# Residue replacements in a minibinder against a bacterial DUF1643 domain-containing protein

Target, a bacterial DUF1643 domain-containing protein: MLRTAVLSADLRYRYRLERTWGEQRPPALFVMLNPSTADAAVDDPTIRRCCGFAKAWGHGGLVVVNLFAFRATDPRDLFTADDPVGPDNDRHLIEAASVAEVVVAAWGAQAPAWRVEQVLPQLGERVVALALTKAGHPRHPLYLPASSQPAPWPAAKTRSRP

Starting binder: PSRKYRELMAYSRKLGRRINVLVQFRIEDGKETMFLIIEGKEYVDEIMRDLRKIVNFKVDKEKGVIEINLNELQ

Predicted complex (target, then binder):
């Protein structure tokens, strides 16, 4: 398995994490809230779950990007940081989405609407979610069963400008 | 840190805001490799001329991206 991560020079931002185990199909892309402090060497439970989904769908890899690139375990540290998005984060999001066969929105209920509104248009036409919160947010993958089925999100065939 | 590493870091600091610098980690078969990524499209030719005096590197001139294997500097 090939494992990579791209970080800012000061290591405070993680822009992209990759896992590659085969050459079939482009990697599945997961878009989450922000990275934990784990790096390229360690698969935390979340990354293991994402790999499980990508493998079950027949992909040869996984790419993880985030709404915010700032590395924090506690969301309170994330939202008190000067620049939680990170200066290069949008570029990495756009590049990853442009080559992804599927884009899984999985950032959870704590994602602020202003950031979702900035990012969602850049993710293209192949966005799915595995589950939604009661308020309609795409759920974080850690607590989802392995049998979870992706569905188009936001709801398919709706072209509203809310 | 090695002499080449110190020269590389001094050079990147000299360029300042003309470049963007990233770090890439790669792990394959239990081996960890660390790369310095220099992005400076408008300055790539100048950087290549200067940098070849210090370290080996790979370049993508169209994107203006230079990749330096930091493990090879030790």
């Amino acid at each position: 398995m090939l494992r990579t991560a791209v970080l800012s020079a000061d290591l405070r931002y993680r822009y992209r994490l990759e896992r590659t185990w085969g050459e079939q199909r482009p990697p599945a892309l997961f878009v989450m809230l922000n990275p934990s402090t784990a790096d390229a060497a360690v698969d935390d439970p979340t990354i293991r779950r994402c790999c499980g989904f990508a493998k079950a769908w027949g992909h040869g890899g996984l790419v993880v990007v985030n709404l915010f690139a700032f590395r924090a375990t506690d969301p309170r540290d994330l939202f008190t940081a000067d620049d939680p998005v990170g200066p290069d984060n949008d570029r990495h999001l756009i590049e990853a989405a442009s080559v992804a066969e599927v884009v899984v929105a999985a950032w959870g209920a704590q994602a602020p609407a202003w950031r979702v509104e900035q990012v969602l248009p850049q993710l293209g036409e192949r966005v799915v979610a595995l589950a939604l919160t009661k308020a309609g947010h795409p759920r974080h993958p850690l607590y989802l069963p392995a049998s979870s089925q992706p569905a188009p999100w936001p709801a398919a065939k709706t072209r509203s400008r809310p | 840190p090695s002499r080449k590493y110190r020269e590389l870091m001094a050079y990147s600091r000299k360029l300042g805001r003309r470049i963007n610098v990233l770090v890439q980690f790669r792990i394959e078969d239990g081996k960890e490799t660390m790369f310095l990524i220099i992005e400076g499209k408008e300055y790539v030719d100048e950087i290549m001329r200067d940098l070849r005096k210090i370290v080996n590197f790979k370049v993508d001139k169209e994107k203006g991206v230079i990749e330096i294997n930091l493990n090879e500097l030790q």

All structures and binding effects come from computational prediction and are plausible estimates, not measurements.

## 1. L22T+V23I

The predicted bottom line on L22T+V23I is poorer binding, so the starting binder remains the running best. Both positions lie in the binder's first strand. Thr22 keeps leucine's contacts with target Val6 and Tyr15, and Ile23 keeps the backbone hydrogen bond to target Leu7. Ile23 also reaches target Ala9, which binder Val21 releases. The contacts offer no clear explanation.

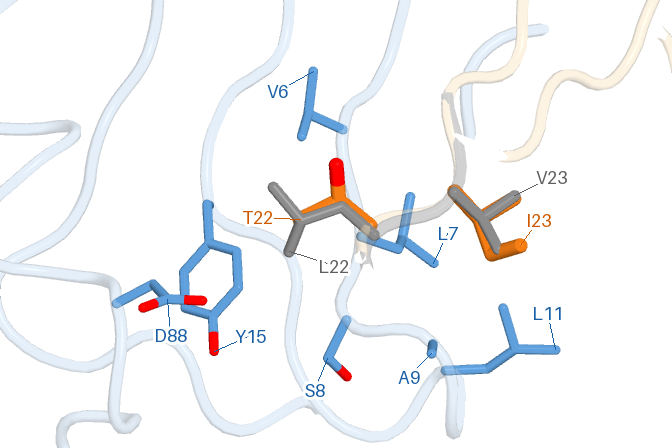
L22T+V23I near target Val6, Leu7, Ala9 and Tyr15, with old side chains gray, new ones orange and target residues blue. These views use one predicted model apiece and draw its polar contacts as dashes; only those that persist from model to model count as bonds in the text.

## 2. I27N+M34A

The sequence containing I27N+M34A is predicted to bind about as tightly as the running best and is not retained. Binder Asn27 preserves the backbone hydrogen bond to target Arg3 but gives up isoleucine's contacts with target Ala40 and Ala41, which may therefore be dispensable. Position 34, in the binder's second strand, makes no persistent target contact with either side chain.

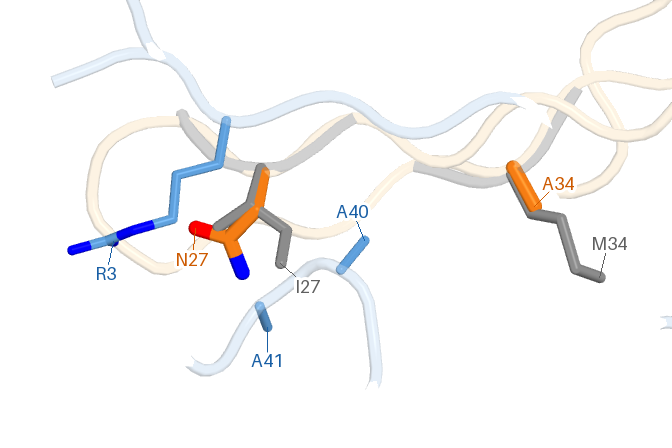
I27N+M34A with target Arg3, Ala40 and Ala41.

## 3. F25Y+E28W

With F25Y+E28W installed, the design is expected to be an equivalent binder, and the running best stands. Binder Tyr25, like phenylalanine, bonds to the backbone of target Ala5 and rests against Leu7, while adding Ala40. Binder Trp28 touches target Met1 as well as Leu2. The added surface brings no evident gain.

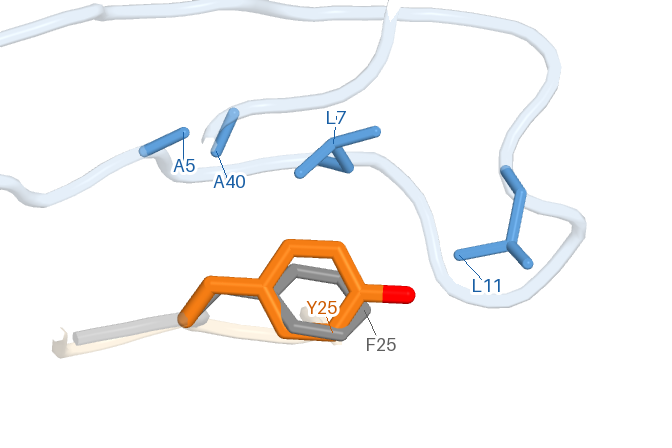
F25Y with target Ala5, Leu7, Leu11 and Ala40.

## 4. L22E+V23Q

For L22E+V23Q, the prediction is much poorer binding, and the pair is dropped. Binder Glu22 leaves target Tyr15, forming a salt bridge to Arg91 and a hydrogen bond to His92 while lying near the like-charged Asp88. Binder Gln23 adds a hydrogen bond to the target Ala9 backbone, but binder Phe25 loses target Leu7. The new polar bonds apparently cannot offset the lost nonpolar packing.

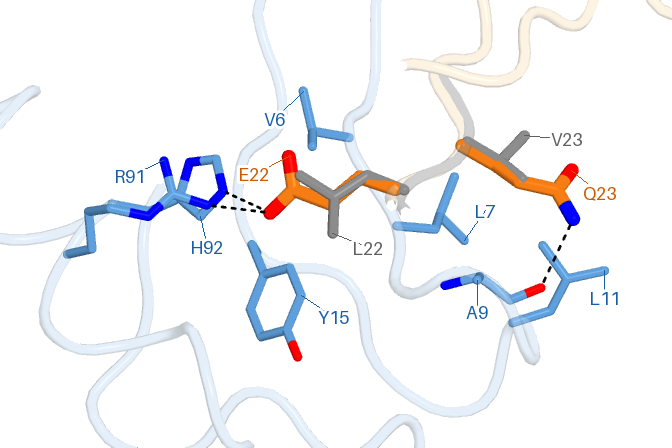
L22E+V23Q with target Tyr15, Ala9, Arg91 and His92.

## 5. N20D+F25H

The sequence containing N20D+F25H is modelled to bind more loosely and is set aside. In a binder loop, Asp20 trades asparagine's hydrogen bond to target Asp88 for likely repulsion from it and a salt bridge to Arg91. The more polar binder His25 contacts target Ala40 instead of Leu7. Either replacement could be responsible.

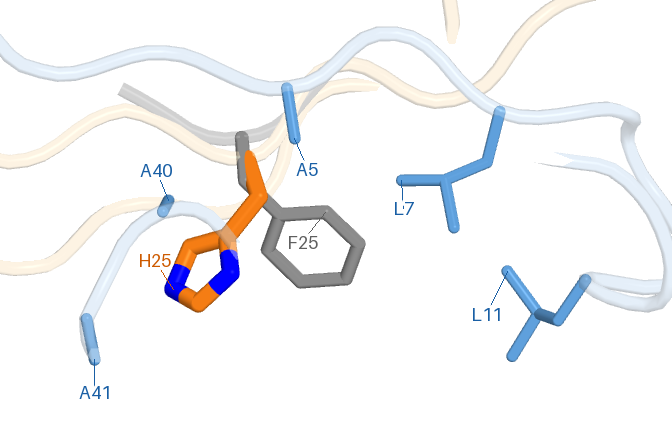
F25H with target Ala5, Leu7 and Ala40.

## 6. N20Q+V21F

With N20Q+V21F installed, the design is predicted to be inferior to the running best. Binder Gln20 only grazes target Asp88, losing the hydrogen bond. Where binder Val21 sat against target Ala9, Phe21 merely brushes Ser8 and Ala9, suggesting that a ring fits this spot poorly.

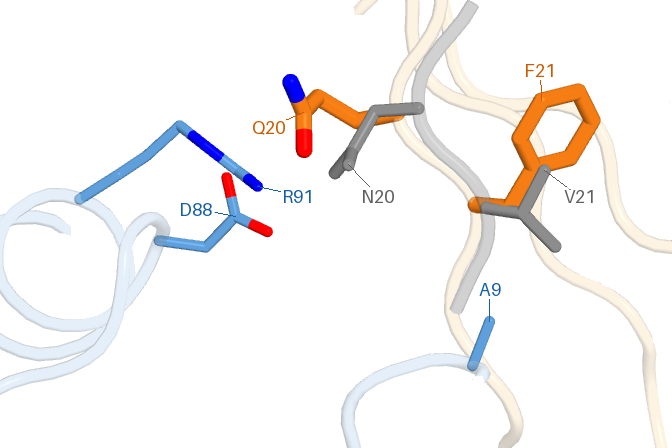
N20Q+V21F with target Ala9, Asp88 and Arg91.

## 7. L22I+V23I

The computed result for L22I+V23I is much poorer binding, so neither replacement is kept. Binder Ile22 holds target Val6 but loses Tyr15, and binder Gln24 loses Val6. Ile23 behaves as in design 1, so the larger penalty points to position 22. Hydrophobicity alone seems insufficient there without reaching Tyr15.

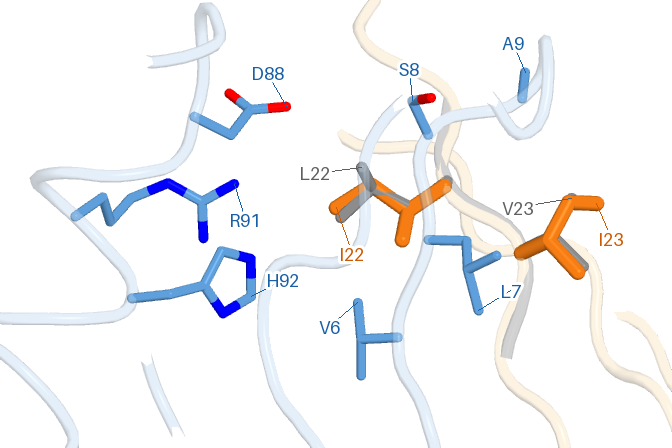
L22I+V23I with target Val6, Leu7 and Ala9.

## 8. V23Y+F25W

The sequence containing V23Y+F25W is expected to bind far more loosely and is discarded. Both backbone hydrogen bonds survive, and binder Tyr23 touches target Ala9 as well as Leu11. Binder Trp25, however, leaves target Leu7 for Asp39 and Ala40. Two bulky rings on the same face of the strand may be hard to accommodate.

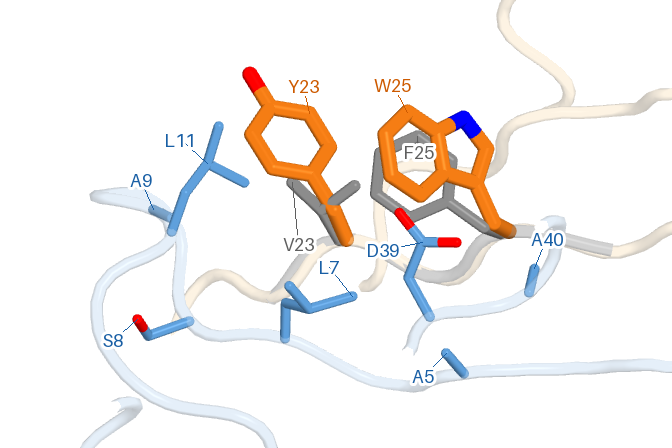
V23Y+F25W with target Leu7, Leu11, Asp39 and Ala40.

## 9. L22K+E28A

With L22K+E28A installed, the design is predicted to be a far inferior binder, leaving the running best unchanged. No reliable bound arrangement emerges, so new contacts cannot be assigned. Plausibly, a charged lysine is a poor substitute for binder Leu22 against target Val6 and Tyr15, although removing binder Glu28 from target Leu2 may contribute.

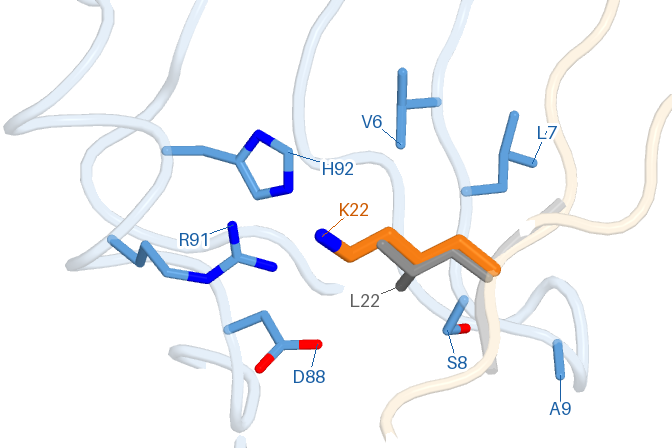
L22K with target Val6, Asp88, Arg91 and His92.

## 10. L22N+V23L

The predicted outcome of L22N+V23L is poorer binding, and the pair is not adopted. Binder Asn22 retains target Tyr15, touches Leu7 and hydrogen-bonds to Asp88, but loses Val6. Binder Leu23 shifts from target Leu11 to Ala9, which binder Val21 releases. Again, a polar bond does not appear to repay lost packing.

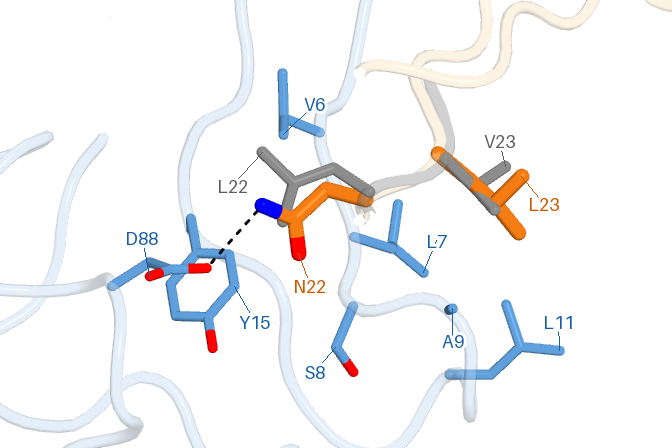
L22N+V23L with target Val6, Ala9, Tyr15 and Asp88.

## 11. F25I+I27E

The sequence containing F25I+I27E is computed to bind with essentially unchanged tightness and is not carried forward. Binder Ile25 keeps target Leu7 and adds Ala40, so a ring seems unnecessary here. Binder Glu27 exchanges target Ala40 and Ala41 for a salt bridge to Arg3, while binder Glu32 comes near the like-charged target Asp39. These changes may cancel.

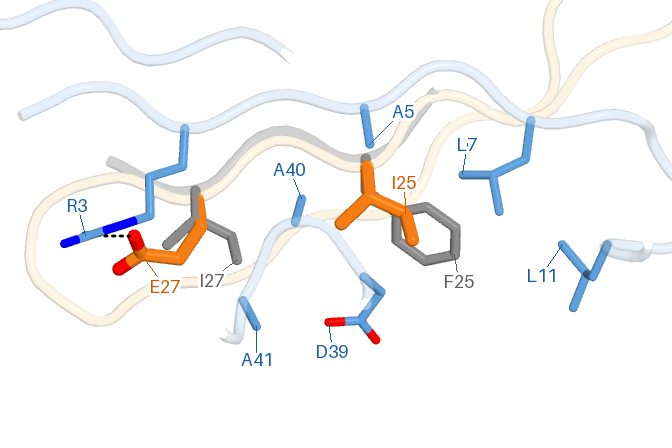
F25I+I27E with target Arg3, Leu7, Asp39 and Ala40.

## 12. N20A+V21L

With N20A+V21L installed, the design is predicted to be a superior binder and becomes the running best. Binder Ala20 gives up the hydrogen bond to target Asp88, which thus appears inessential, and Leu21 stays against target Ala9. In the binder's first helix, Ser12 now bonds to the Ala9 backbone and Arg13 meets target Asp10. Binder Val23 also reaches Ala9. Closer seating against this target loop may explain the gain.

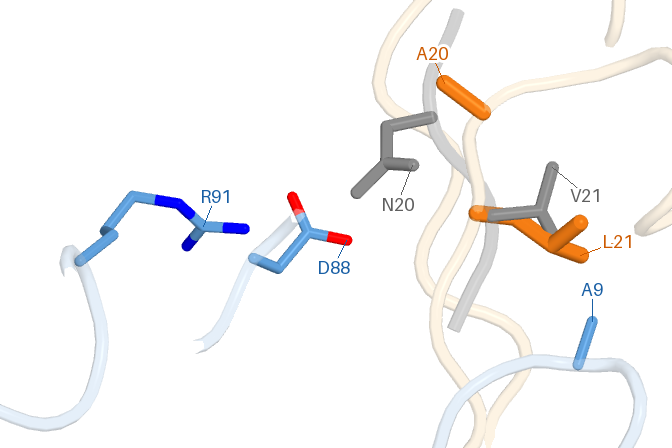
N20A+V21L with target Ala9, Asp88 and Arg91.

## 13. L22V+V23Y

Against the new running best, the prediction for L22V+V23Y is much poorer binding, and the pair is dropped. The shorter binder Val22 keeps target Val6 but misses Tyr15. Binder Tyr23 moves from target Ala9 to Leu11 and loses the backbone hydrogen bond to Leu7. Side-chain packing and strand pairing both seem to suffer.

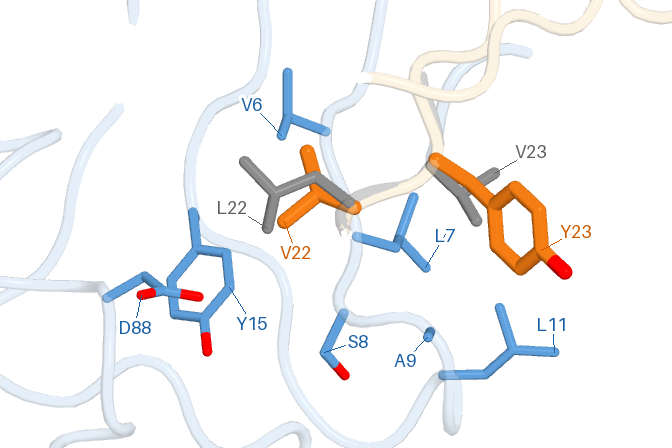
L22V+V23Y with target Val6, Leu7, Leu11 and Tyr15.

## 14. L22F+F25H

The sequence containing L22F+F25H is expected to bind more loosely and is set aside. Binder Phe22 keeps target Val6 and Tyr15 and extends to Asp88 and Arg91. Binder His25 abandons target Leu7 and Leu11 for Ala40. The resemblance to design 5 implicates histidine, though Phe22 is not tested alone.

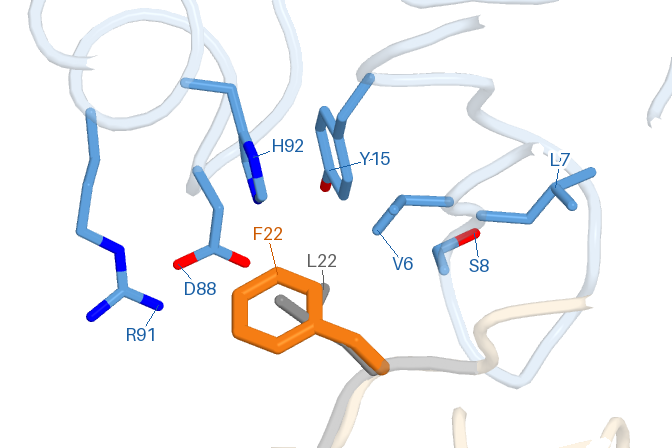
L22F with target Val6, Tyr15, Asp88 and Arg91.

## 15. R13Q+D29E

With R13Q+D29E installed, the design is modelled as an equivalent binder, and the running best stands. In the binder helix, Gln13 still touches target Asp10 but loses arginine's hydrogen bond to that backbone and its contact with Leu11. Binder loop residue 29 only skims target Met1 as either acid. Neither side chain seems critical.

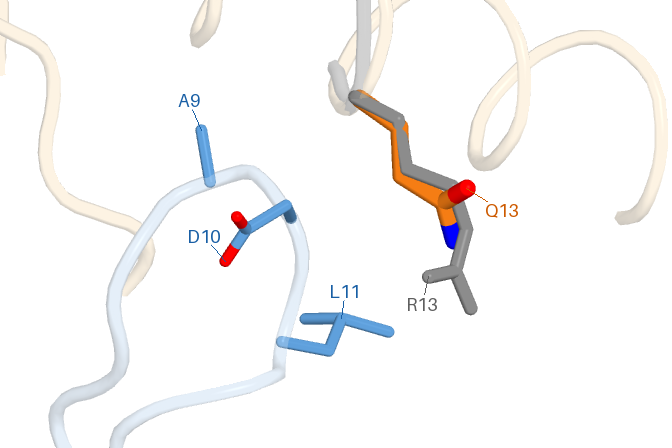
R13Q with target Ala9, Asp10 and Leu11.

## 16. R26L+I27Q

The computed bottom line on R26L+I27Q is much poorer binding, so the pair is discarded. The binder docks differently. Its residue 26 leaves target Leu2 and Thr4 for Val6, Tyr15 and Asp88, with backbone bonds to Leu7 and Ala9. Its residue 27 moves from target Arg3, Ala40 and Ala41 to Ala9. Leu26 appears to occupy the place of Leu22, suggesting a slipped strand register.

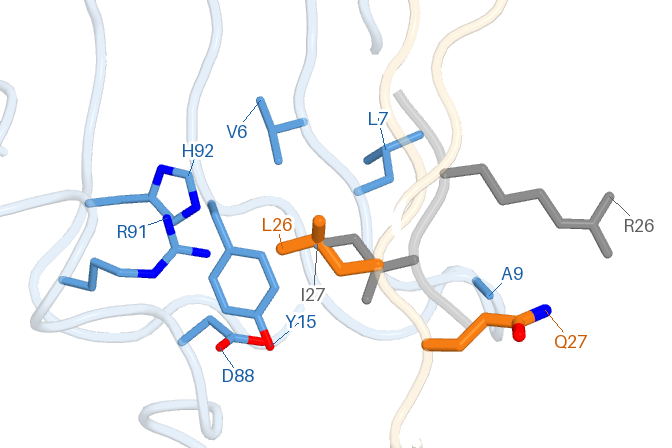
R26L+I27Q with target Val6, Ala9 and Tyr15, the old binder laid onto the new pose.

## 17. L21I+R26I

The sequence containing L21I+R26I is predicted to bind with about the same tightness and is not retained. Binder Ile21 stays against target Ala9 and adds a backbone hydrogen bond to it. Binder Ile26 keeps target Thr4 but loses Leu2, and binder Phe25 loses target Leu11. The original docking evidently does not require arginine at position 26.

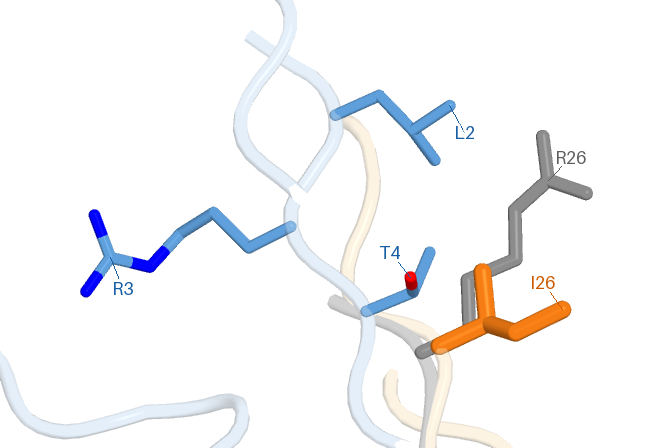
R26I with target Leu2, Arg3 and Thr4.

## 18. L21V+E39K

With L21V+E39K installed, the design is expected to be a superior binder and becomes the running best. Binder loop residue Glu39 paired with target Arg91 while lying near the like-charged Asp88. Lys39 reverses this, bridging to Asp88 while lying near Arg91. The restored binder Val21 gains a backbone hydrogen bond to target Ala9, and binder Val23 adds packing against target Leu7. Because Ile21 made the same bond without a net gain, the charge reversal may contribute, but it is not isolated.

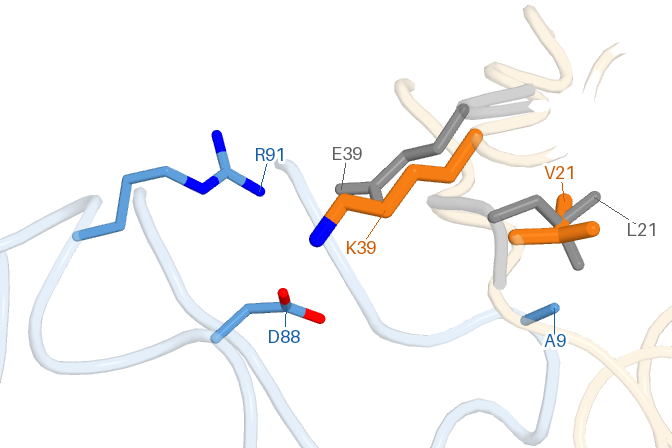
L21V+E39K with target Ala9, Asp88 and Arg91.

## Final design and target preferences

The overall best is design 18: PSRKYRELMAYSRKLGRRIAVLVQFRIEDGKETMFLIIKGKEYVDEIMRDLRKIVNFKVDKEKGVIEINLNELQ

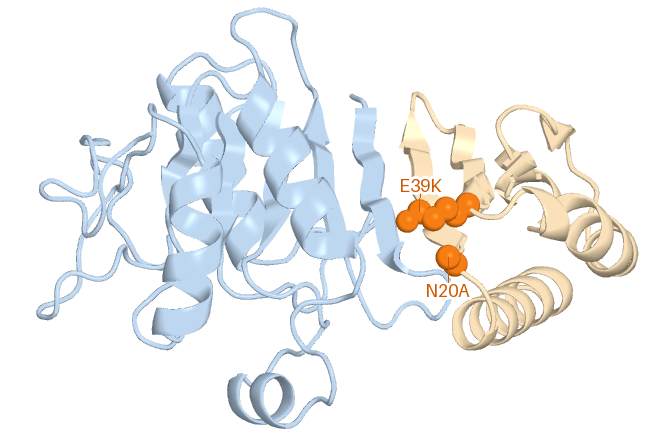
The whole final complex, with the target pale blue, the binder pale orange and side chains that differ from the start as orange spheres.

This design differs from the start only by N20A+E39K and is predicted to bind much more tightly. Since replacements were always paired, preferences at single positions are inferences.

The predictions favor a binder strand whose residues 21, 23, 25 and 27 form backbone hydrogen bonds to target Ala9, Leu7, Ala5 and Arg3. Binder position 22 is best left as leucine, spanning target Val6 and Tyr15. Every design that replaces it fares worse, especially when Tyr15 contact is lost. Position 23 favors valine, position 21 an aliphatic side chain against target Ala9, and position 25 phenylalanine, tyrosine or isoleucine reaching target Leu7.

Near target Asp88, the predictions favor alanine at binder position 20 and lysine at 39, while positions 13, 27 and 28 appear more permissive. They disfavor charged or β-branched residues at 22, rings at 21 and 23, histidine or tryptophan at 25, and Leu26 combined with Gln27, which shifts the docking.